# Interface mutations in a minibinder against 5-formyltetrahydrofolate cyclo-ligase

The binder covers a surface of Lachnospiraceae 5-formyltetrahydrofolate cyclo-ligase where aromatic loop residues and proline-bearing strands lie alongside many lysines and arginines. All structures and outcomes here are computational estimates, and none has been measured.

Target sequence: MAAKKEIRARALKERRELPPEVKRSHDREILRLAAAHPFFQNAREIYCYASFRDEVPTAGLIEQAWRDKKLVAVPRVTDGLRMEFCYIESFRQLRPGYFGIPEPEAELLERAAADRDISQTLGTGLPETGEDDILMILPGAAFDRMGSRIGYGKGFYDRYLQDFPRCRRMGLAYMVQCVEEIPAREWDIRAEVVITEKGNFVTCKTNCRKTQ

Starting binder, 94 residues: GYVHLSPGRIRELQERAAATQSQVQELFMEYYETGLADEEAEFDPEELARKQAIEAELERLMAEFAELVAQLDQAGWVPMFDDEGNLWFIPADQ

Backbone model:
């Protein structure tokens, strides 16, 4: 089993090397499949990265979420230590942030999504707000058949999700980023589905999370 | 009110900001693609030296970028990212 470092480097290289015309075709199909997926359709809130460089673009998915009257939250890194999601209503609210990546402007931290969700059962007053209410869109360098993910090496998503367990999790990736198996620990956060230009790459439904 | 700068000075600041962001992007890609950002990895002395050098240069470039953005903000221009992640500056009054 190849080391995480080798898998990451290979996957990112192959993604970077996708011909622009091929990437555009894949981007359209990934958007279509992600937006059609029940996790997206049922969610009232979408927690979504603002895509950067050769990542699977998310602007179209975010625009669709707004057309569907969903809330959209985008991550921000504070002081290089924590990731927080902030609601945005427009791309004009994004500024250069951590390593130049688009992030919600600092003023929007007063509207942090976490303040509304965990302690208040999503702010609706309903104690039984289900897993289907929030969809998190996960970036990554690589994904496997079990939904394991290799990210940026800083662990921001893994740490954030330890305190935020009630959401659906969807990865977006090109097939060239998908591998059969990634070295993973039991406590690593997994995507429940990984949408590629060829469909969902995850094949195991019963092993995504232990229930016992 | 905004600080008034000539159109030529605005363009110069915008070009410098874009160039600085491009330099950040290049180092960021190296930092992540080589695995130097991995918190769980062990690094030999040469890798550790390169990691520390990249981190220091990223800090320096981000500070320069932040200053350029601040100067443009004082002149009434704010950064915006398009759906491909490209940086643009638009008038704040728009």
């Amino acid at each position: 089993m190849a080391a995480k470092k080798e898998i990451r480097a290979r996957a990112l290289k192959e993604r970077r090397e996708l011909p622009p015309e091929v990437k555009r075709s894949h981007d359209r199909e990934i958007l279509r499949l992600a937006a059609a997926h029940p996790f997206f359709q049922n969610a009232r809130e979408i927690y979504c990265y603002a895509s950067f460089r050769d990542e699977v673009p998310t602007a179209g998915l975010i625009e669709q979420a707004w057309r569907d009257k969903k809330l959209v939250a985008v991550p921000r890194v504070t002081d290089g230590l924590r990731m927080e999601f902030c609601y945005i209503e427009s791309f004009r609210q994004l500024r250069p942030g951590y390593f130049g990546i688009p992030e919600p402007e600092a003023e929007l931290l007063e509207r942090a999504a976490a303040d509304r969700d965990i302690s208040q059962t999503l702010g609706t007053g309903l104690p039984e707000t289900g897993e289907d209410d929030i969809l998190m869109i996960l970036p990554g360098a690589a994904f496997d058949r079990m939904g394991s993910r290799i990210g940026y090496g800083k662990g921001f998503y893994d740490r954030y999700l330890q305190d935020f367990p009630r959401c659906r999790r969807m990865g977006l990736a090109y097939m060239v980023q998908c591998v059969e198996e990634i070295p993973a620990r039991e406590w690593d956060i997994r995507a429940e589905v990984v949408i590629t230009e060829k469909g969902n790459f995850v094949t195991c439904k019963t092993n995504c999370r232990k229930t016992q | 009110g905004y600080v008034h700068l000539s159109p030529g000075r605005i363009r110069e600041l915008q070009e410098r900001a874009a160039a600085t962001q491009s330099q950040v992007q290049e180092l960021f890609m190296e930092y992540y693609e080589t695995g130097l950002a991995d918190e769980e990895a062990e690094f030999d002395p040469e890798e550790l030296a390169r990691k520390q050098a990249i981190e220091a240069e990223l800090e320096r470039l981000m500070a320069e970028f932040a200053e350029l953005v601040a100067q443009l903000d004082q002149a009434g221009w704010v950064p915006m990212f398009d759906d491909e992640g490209n940086l643009w500056f638009i008038p704040a009054d728009q």

Target residues are labelled as such, and all others belong to the binder. At the start, binder helix 1 lies across target F52, F99 and Y152, and an acidic loop pairs with target R8, R159 and R185. Helix 2 and strand 1 both reach target P96. Each step mutates the template, meaning the best design so far, and is compared with it.

## Helix 1 and the target's aromatic loops

Step 1, Y31E, is predicted to be harmless. The helix 1 tyrosine lies against target K154 and hydrogen bonds to it, whereas the glutamate finds no lasting partner. That interaction therefore appears dispensable, but with no gain the starting design remains the template.

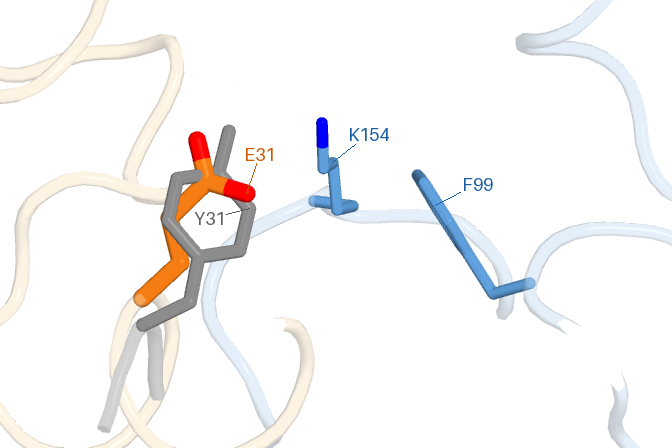
Y31E near target F99 and K154, with the old side chain in gray, the new one in orange and target residues in blue. These views use one predicted model apiece and draw its polar contacts as dashes; only those that persist from model to model count as bonds in the text.

Step 2 combines E33Y and E39S, a pair predicted to be harmful. In the template, E33 touches target L12 and forms a salt bridge with target R16. Loop residue E39 makes a backbone hydrogen bond to target G153 and a salt bridge with target R159. The variant cannot be placed reliably on the target, so its contacts cannot show which mutation is responsible.

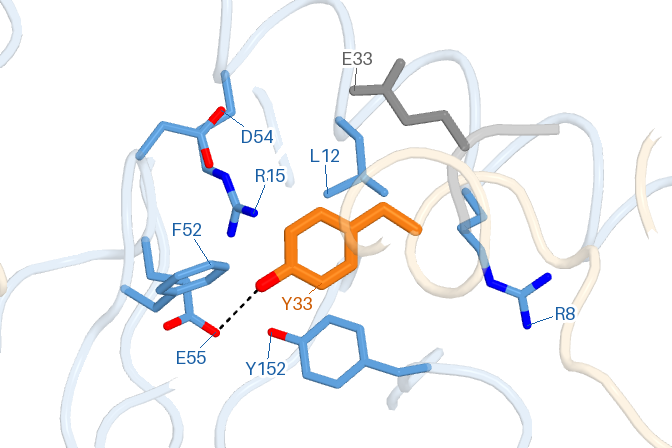
E33Y with surrounding target residues, including R8, L12, R15 and Y152.

In step 3, Y32V is predicted to be very helpful, and the variant becomes the template. The tyrosine contacts target F99 and Y152, and the valine keeps only the latter. Meanwhile F28 reaches target Y152, M29 meets target F52, and E39 gains a salt bridge with target K154. A smaller side chain probably lets helix 1 settle more closely among the target's rings.

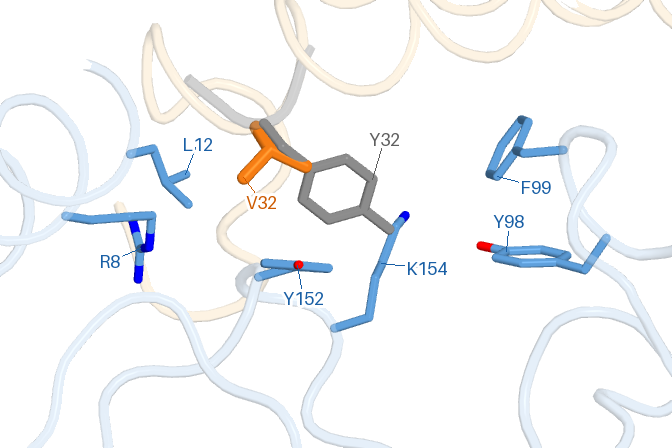
Y32V among target residues including F99, Y152 and K154.

V24Y, in step 4, is predicted to be harmful and is not kept. Either side chain touches target F99, but with tyrosine, L58 loses that same partner and F28 loses target Y152. The added bulk on helix 1 may hold these neighbours away from the surface.

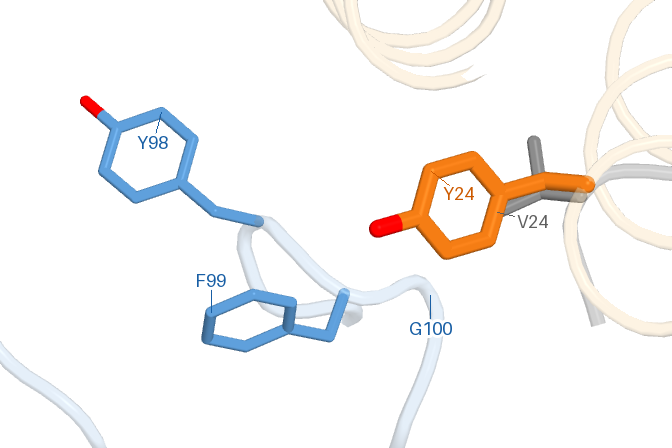
V24Y beside target Y98, F99 and G100.

## The ends of helix 1, the acidic loop and strand 1

Step 5 introduces E26L, V32A and E39Q, which together are predicted to be harmless and leave the template unchanged. L26 rests on target R53, which the glutamate only grazes, and A32 still reaches target Y152. Q39 gives up the salt bridges with target K154 and R159 but retains the backbone bond to target G153. Charge at position 39 thus seems negotiable, although new contacts from M29 to target R53 and Y152 could mask a cost.

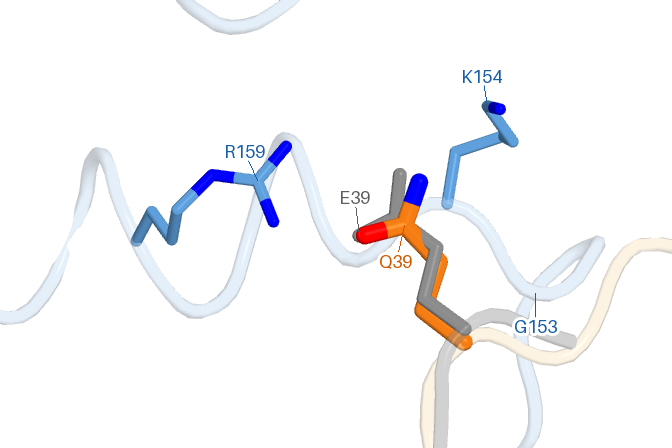
E39Q with target G153, K154 and R159.

The prediction for step 6, with Q21S, E33M and F81I, is that the set is harmful. S21 loses a faint contact with target G100, while I81 on strand 1 keeps the phenylalanine's partners, target R95, P96 and P102. M33 lies along target L12, K13 and R16 but cannot form the glutamate's salt bridge. The missing charge or the missing ring could account for the decline.

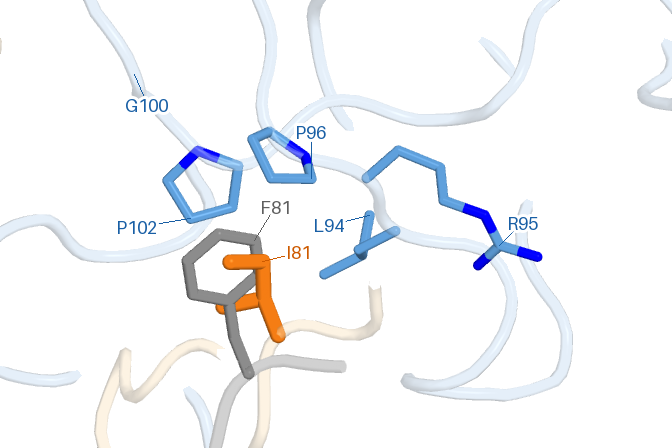
F81I near target L94, R95, P96 and P102.

T34G, in step 7, is predicted to be neutral. Threonine and glycine both only brush target K5, so this helix 1 side chain probably contributes little. F28 loses its contact with target Y152 at no evident cost, and the template keeps threonine.

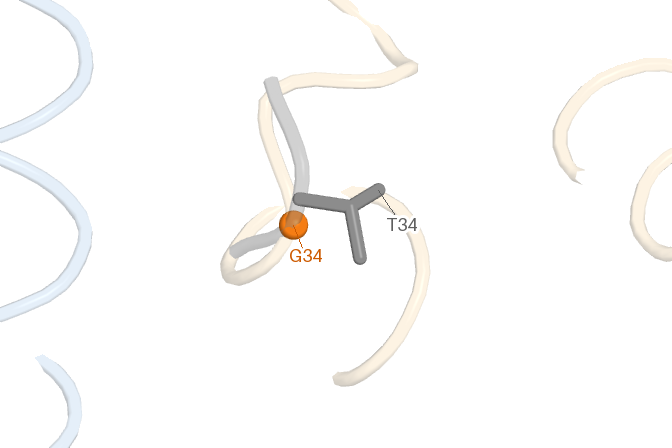
T34G, with no target residue close enough to be drawn.

Step 8 makes G35D, D38H and Q94Y, and the combination is predicted to be very harmful. H38 loses the aspartate's salt bridge with target R8, which D35 takes over, and Y94 loses a backbone hydrogen bond to target R92. Although unmutated, E39 loses its backbone bond to target G153, its packing against target K154 and its bridge to target R159. Replacing a flexible glycine and moving a charge may reshape the acidic loop.

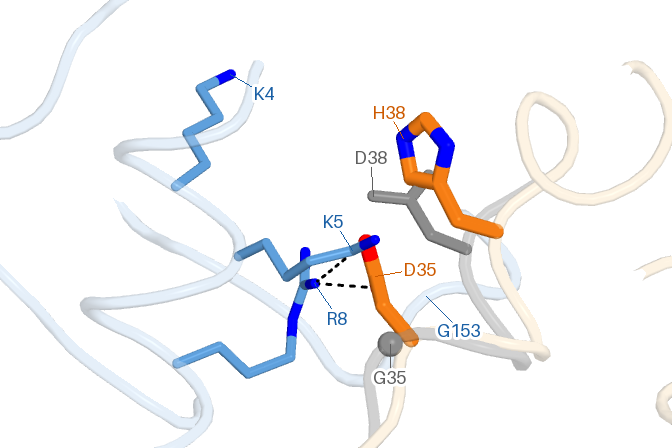
G35D and D38H with target K4, K5, R8 and G153.

In step 9, F28M, P79Q and F81I are jointly predicted to be harmful. M28 retains target F52 and F99 but not target Y152, and Q79 keeps target R95 while losing target P96. I81 adds target L94 to the existing contacts. Flexible chains may fit these surfaces less snugly than the rings they replace, though no single mutation can be blamed.

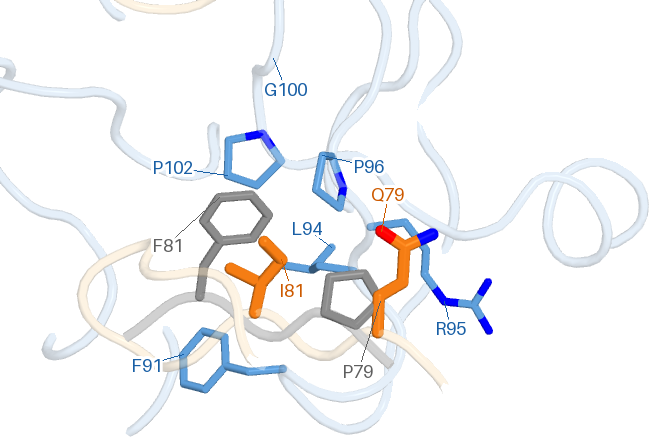
P79Q and F81I beside target residues including L94, R95, P96 and P102.

Step 10, Y31F, is predicted to be harmless but is not adopted. Removing the hydroxyl removes the hydrogen bond to target K154, and the remaining ring has no stable contact. As with glutamate, the outcome suggests that the interface depends little on this side chain.

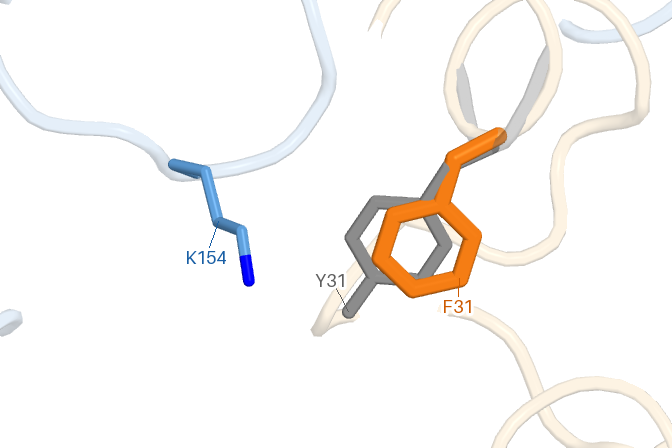
Y31F next to target K154.

For T34N, in step 11, the predicted effect is neutral, and the template stands. Asparagine, like threonine, scarcely reaches target K5, which fits a peripheral position. E39 loses its salt bridge with target K154 without an apparent penalty.

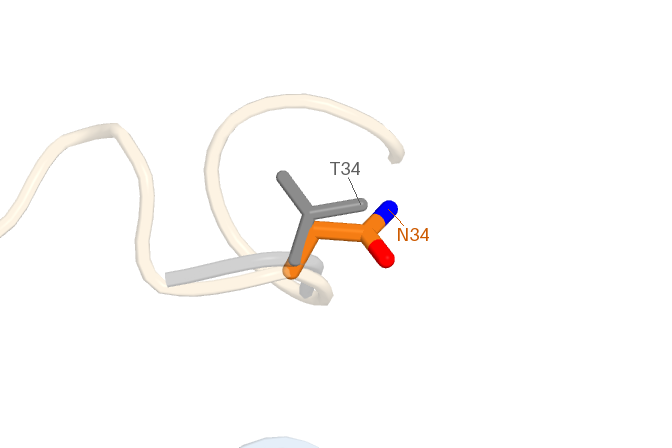
T34N, with no target residue within drawing distance.

## Contacts around target R53 and P96

Step 12 brings Q25L, E26D and L87V, predicted together to be very helpful, and all three enter the template. L25 stays against target R53 but loses the glutamine's contact with target F52 and its hydrogen bond to target G100. D26 turns a marginal contact with target R53 into a salt bridge, and S22 gains hydrogen bonds to the same arginine. On strand 2, V87 gives up a faint contact with target P96. The shorter acid may hold the arginine in a better position, but its effect is not isolated.

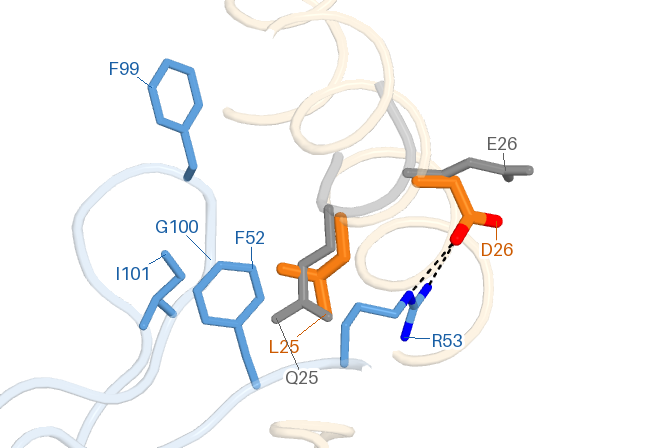
Q25L and E26D with target F52, R53, F99, G100 and I101.

F65V and D83M, in step 13, are predicted to be helpful, and both are carried forward. V65 on helix 2 preserves the contact with target P96. Loop residue D83 hydrogen bonds to target S51 and A59, whereas M83 only skims target P57. These local changes do not explain the gain. Elsewhere, Q21, V24 and L25 gain contacts with target P96, G100 and F52, respectively, suggesting that helix 1 sits more closely.

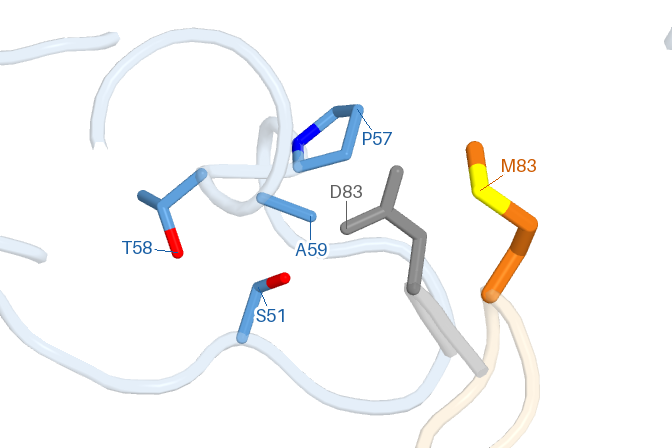
D83M near target S51, P57, T58 and A59.

Step 14 combines E39K, the reversal V65F and M83L, with a result predicted to be harmful. K39 keeps the backbone bond to target G153 but loses the salt bridges and puts a positive charge near target R159. F65 still touches target P96, and L83 gains a backbone bond to target S51, while Q21 and V24 lose their recently gained contacts. Charge repulsion and renewed bulk at position 65 are both plausible causes.

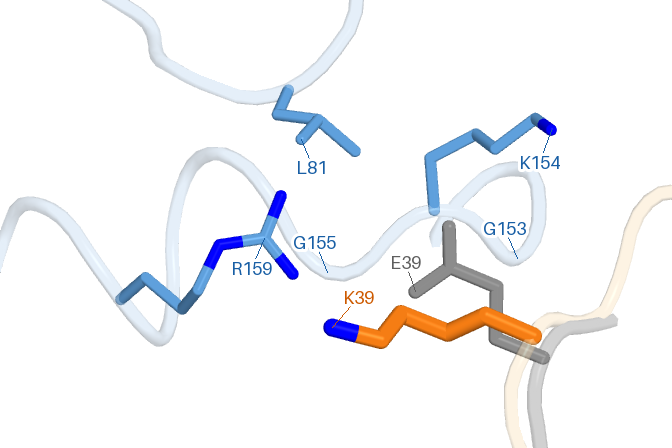
E39K among target residues including G153, K154 and R159.

## The aromatic contacts and their polar rim

In step 15, D26W, F28W and E39D are predicted to be harmful as a group. W26 lies against target R53 without a salt bridge, and S22 loses its hydrogen bonds to that arginine. W28 exchanges target I101 for target K154, and the shorter D39 no longer pairs with target R159. Disruption of the polar network at target R53 may contribute, as may crowding by the larger rings.

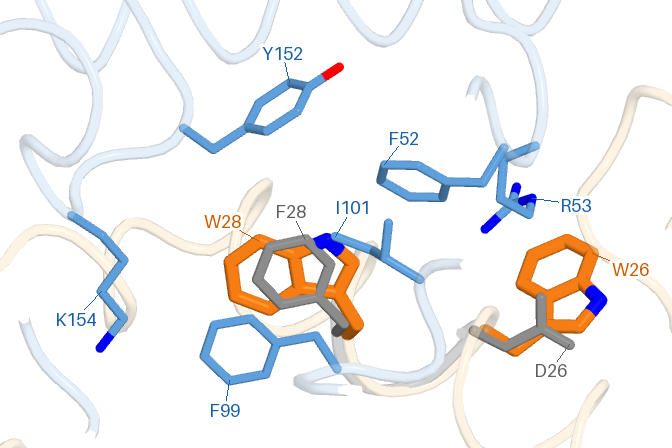
D26W and F28W with target F52, R53, F99, I101, Y152 and K154.

Step 16, Q21N with E40D, is predicted to be harmless and does not replace the template. N21 preserves the contact with target P96 and the hydrogen bond to the backbone of target G100. In the acidic loop, D40 keeps a salt bridge with target K4 but loses the one with target R185. Shorter side chains of the same chemistry appear sufficient.

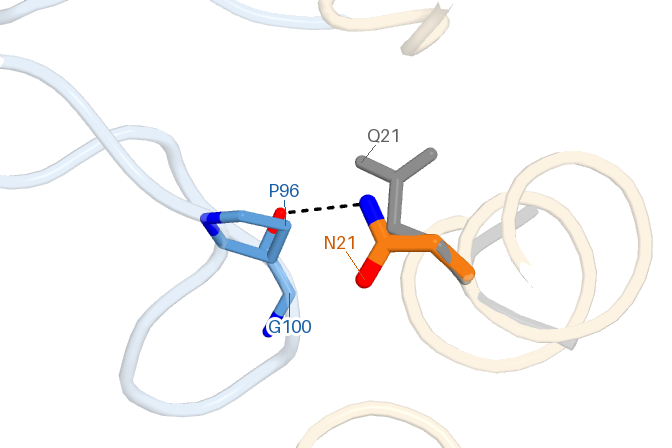
Q21N beside target P96 and G100.

F28M and F81P, in step 17, are predicted to be harmful. F28 spans target F52, F99, I101 and Y152, whereas methionine reaches only target F99. P81 loses target P96, and proline also removes a backbone hydrogen bond donor from strand 1. Reduced hydrophobic coverage at either site could explain the outcome.

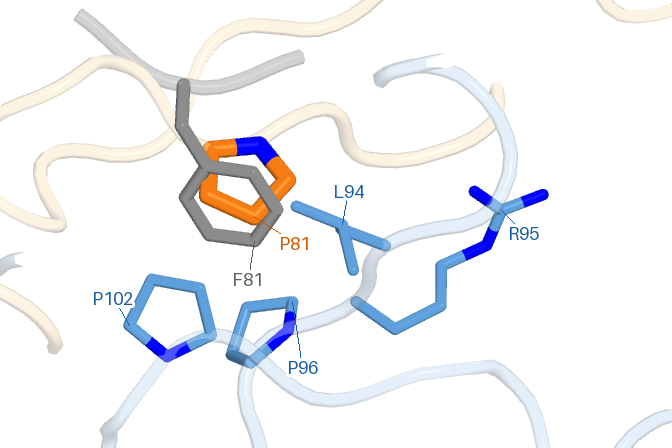
F81P with target L94, R95, P96 and P102.

## The interface as a whole

The best design is the template from step 13, which carries Q25L, E26D, Y32V, F65V, D83M and L87V. Its predicted binding is far better than that of the start, and its interface is modelled with confidence.

Final binder sequence: GYVHLSPGRIRELQERAAATQSQVLDLFMEYVETGLADEEAEFDPEELARKQAIEAELERLMAEVAELVAQLDQAGWVPMFDMEGNVWFIPADQ

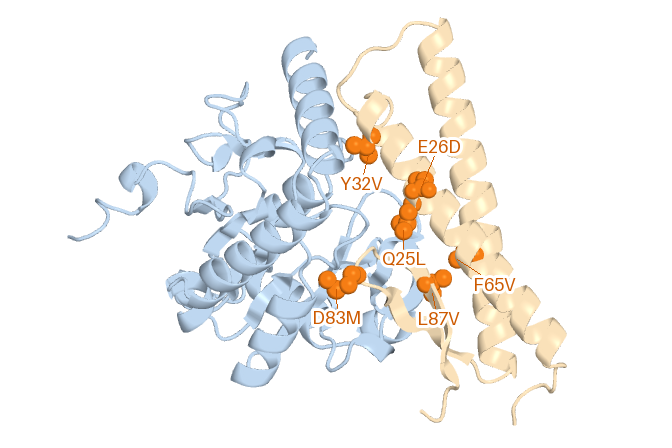
The final complex, with the target in pale blue, the binder in pale orange and side chains that differ from the start as orange spheres.

The predictions favor a close-fitting hydrophobic face on helix 1, with F28 among target F52, F99, I101 and Y152, flanked by V24, L25 and a small residue at position 32. The clearest evidence is that valine outranks tyrosine at both 24 and 32 in single mutations. On helix 2, L58 and M62 cover target F99, while V65 joins P79 and F81 of strand 1 around target P96. Every variant replacing F28 or F81 fares worse, although each also carries other mutations.

Around this core, the favored design offers acids to the target's basic residues: D26 to target R53, E33 to target R16, D38 to target R8 and E39 to target K154 and R159. Glutamine is tolerated at position 39 in one combination that retains the backbone bond to target G153, and positions 31 and 34 accept the substitutions tried. The predictions argue against tyrosine at 24 or 32 and, less directly, against positive charge at 39, loss of the polar bonds to target R53, and mutations that draw E39 away from target G153.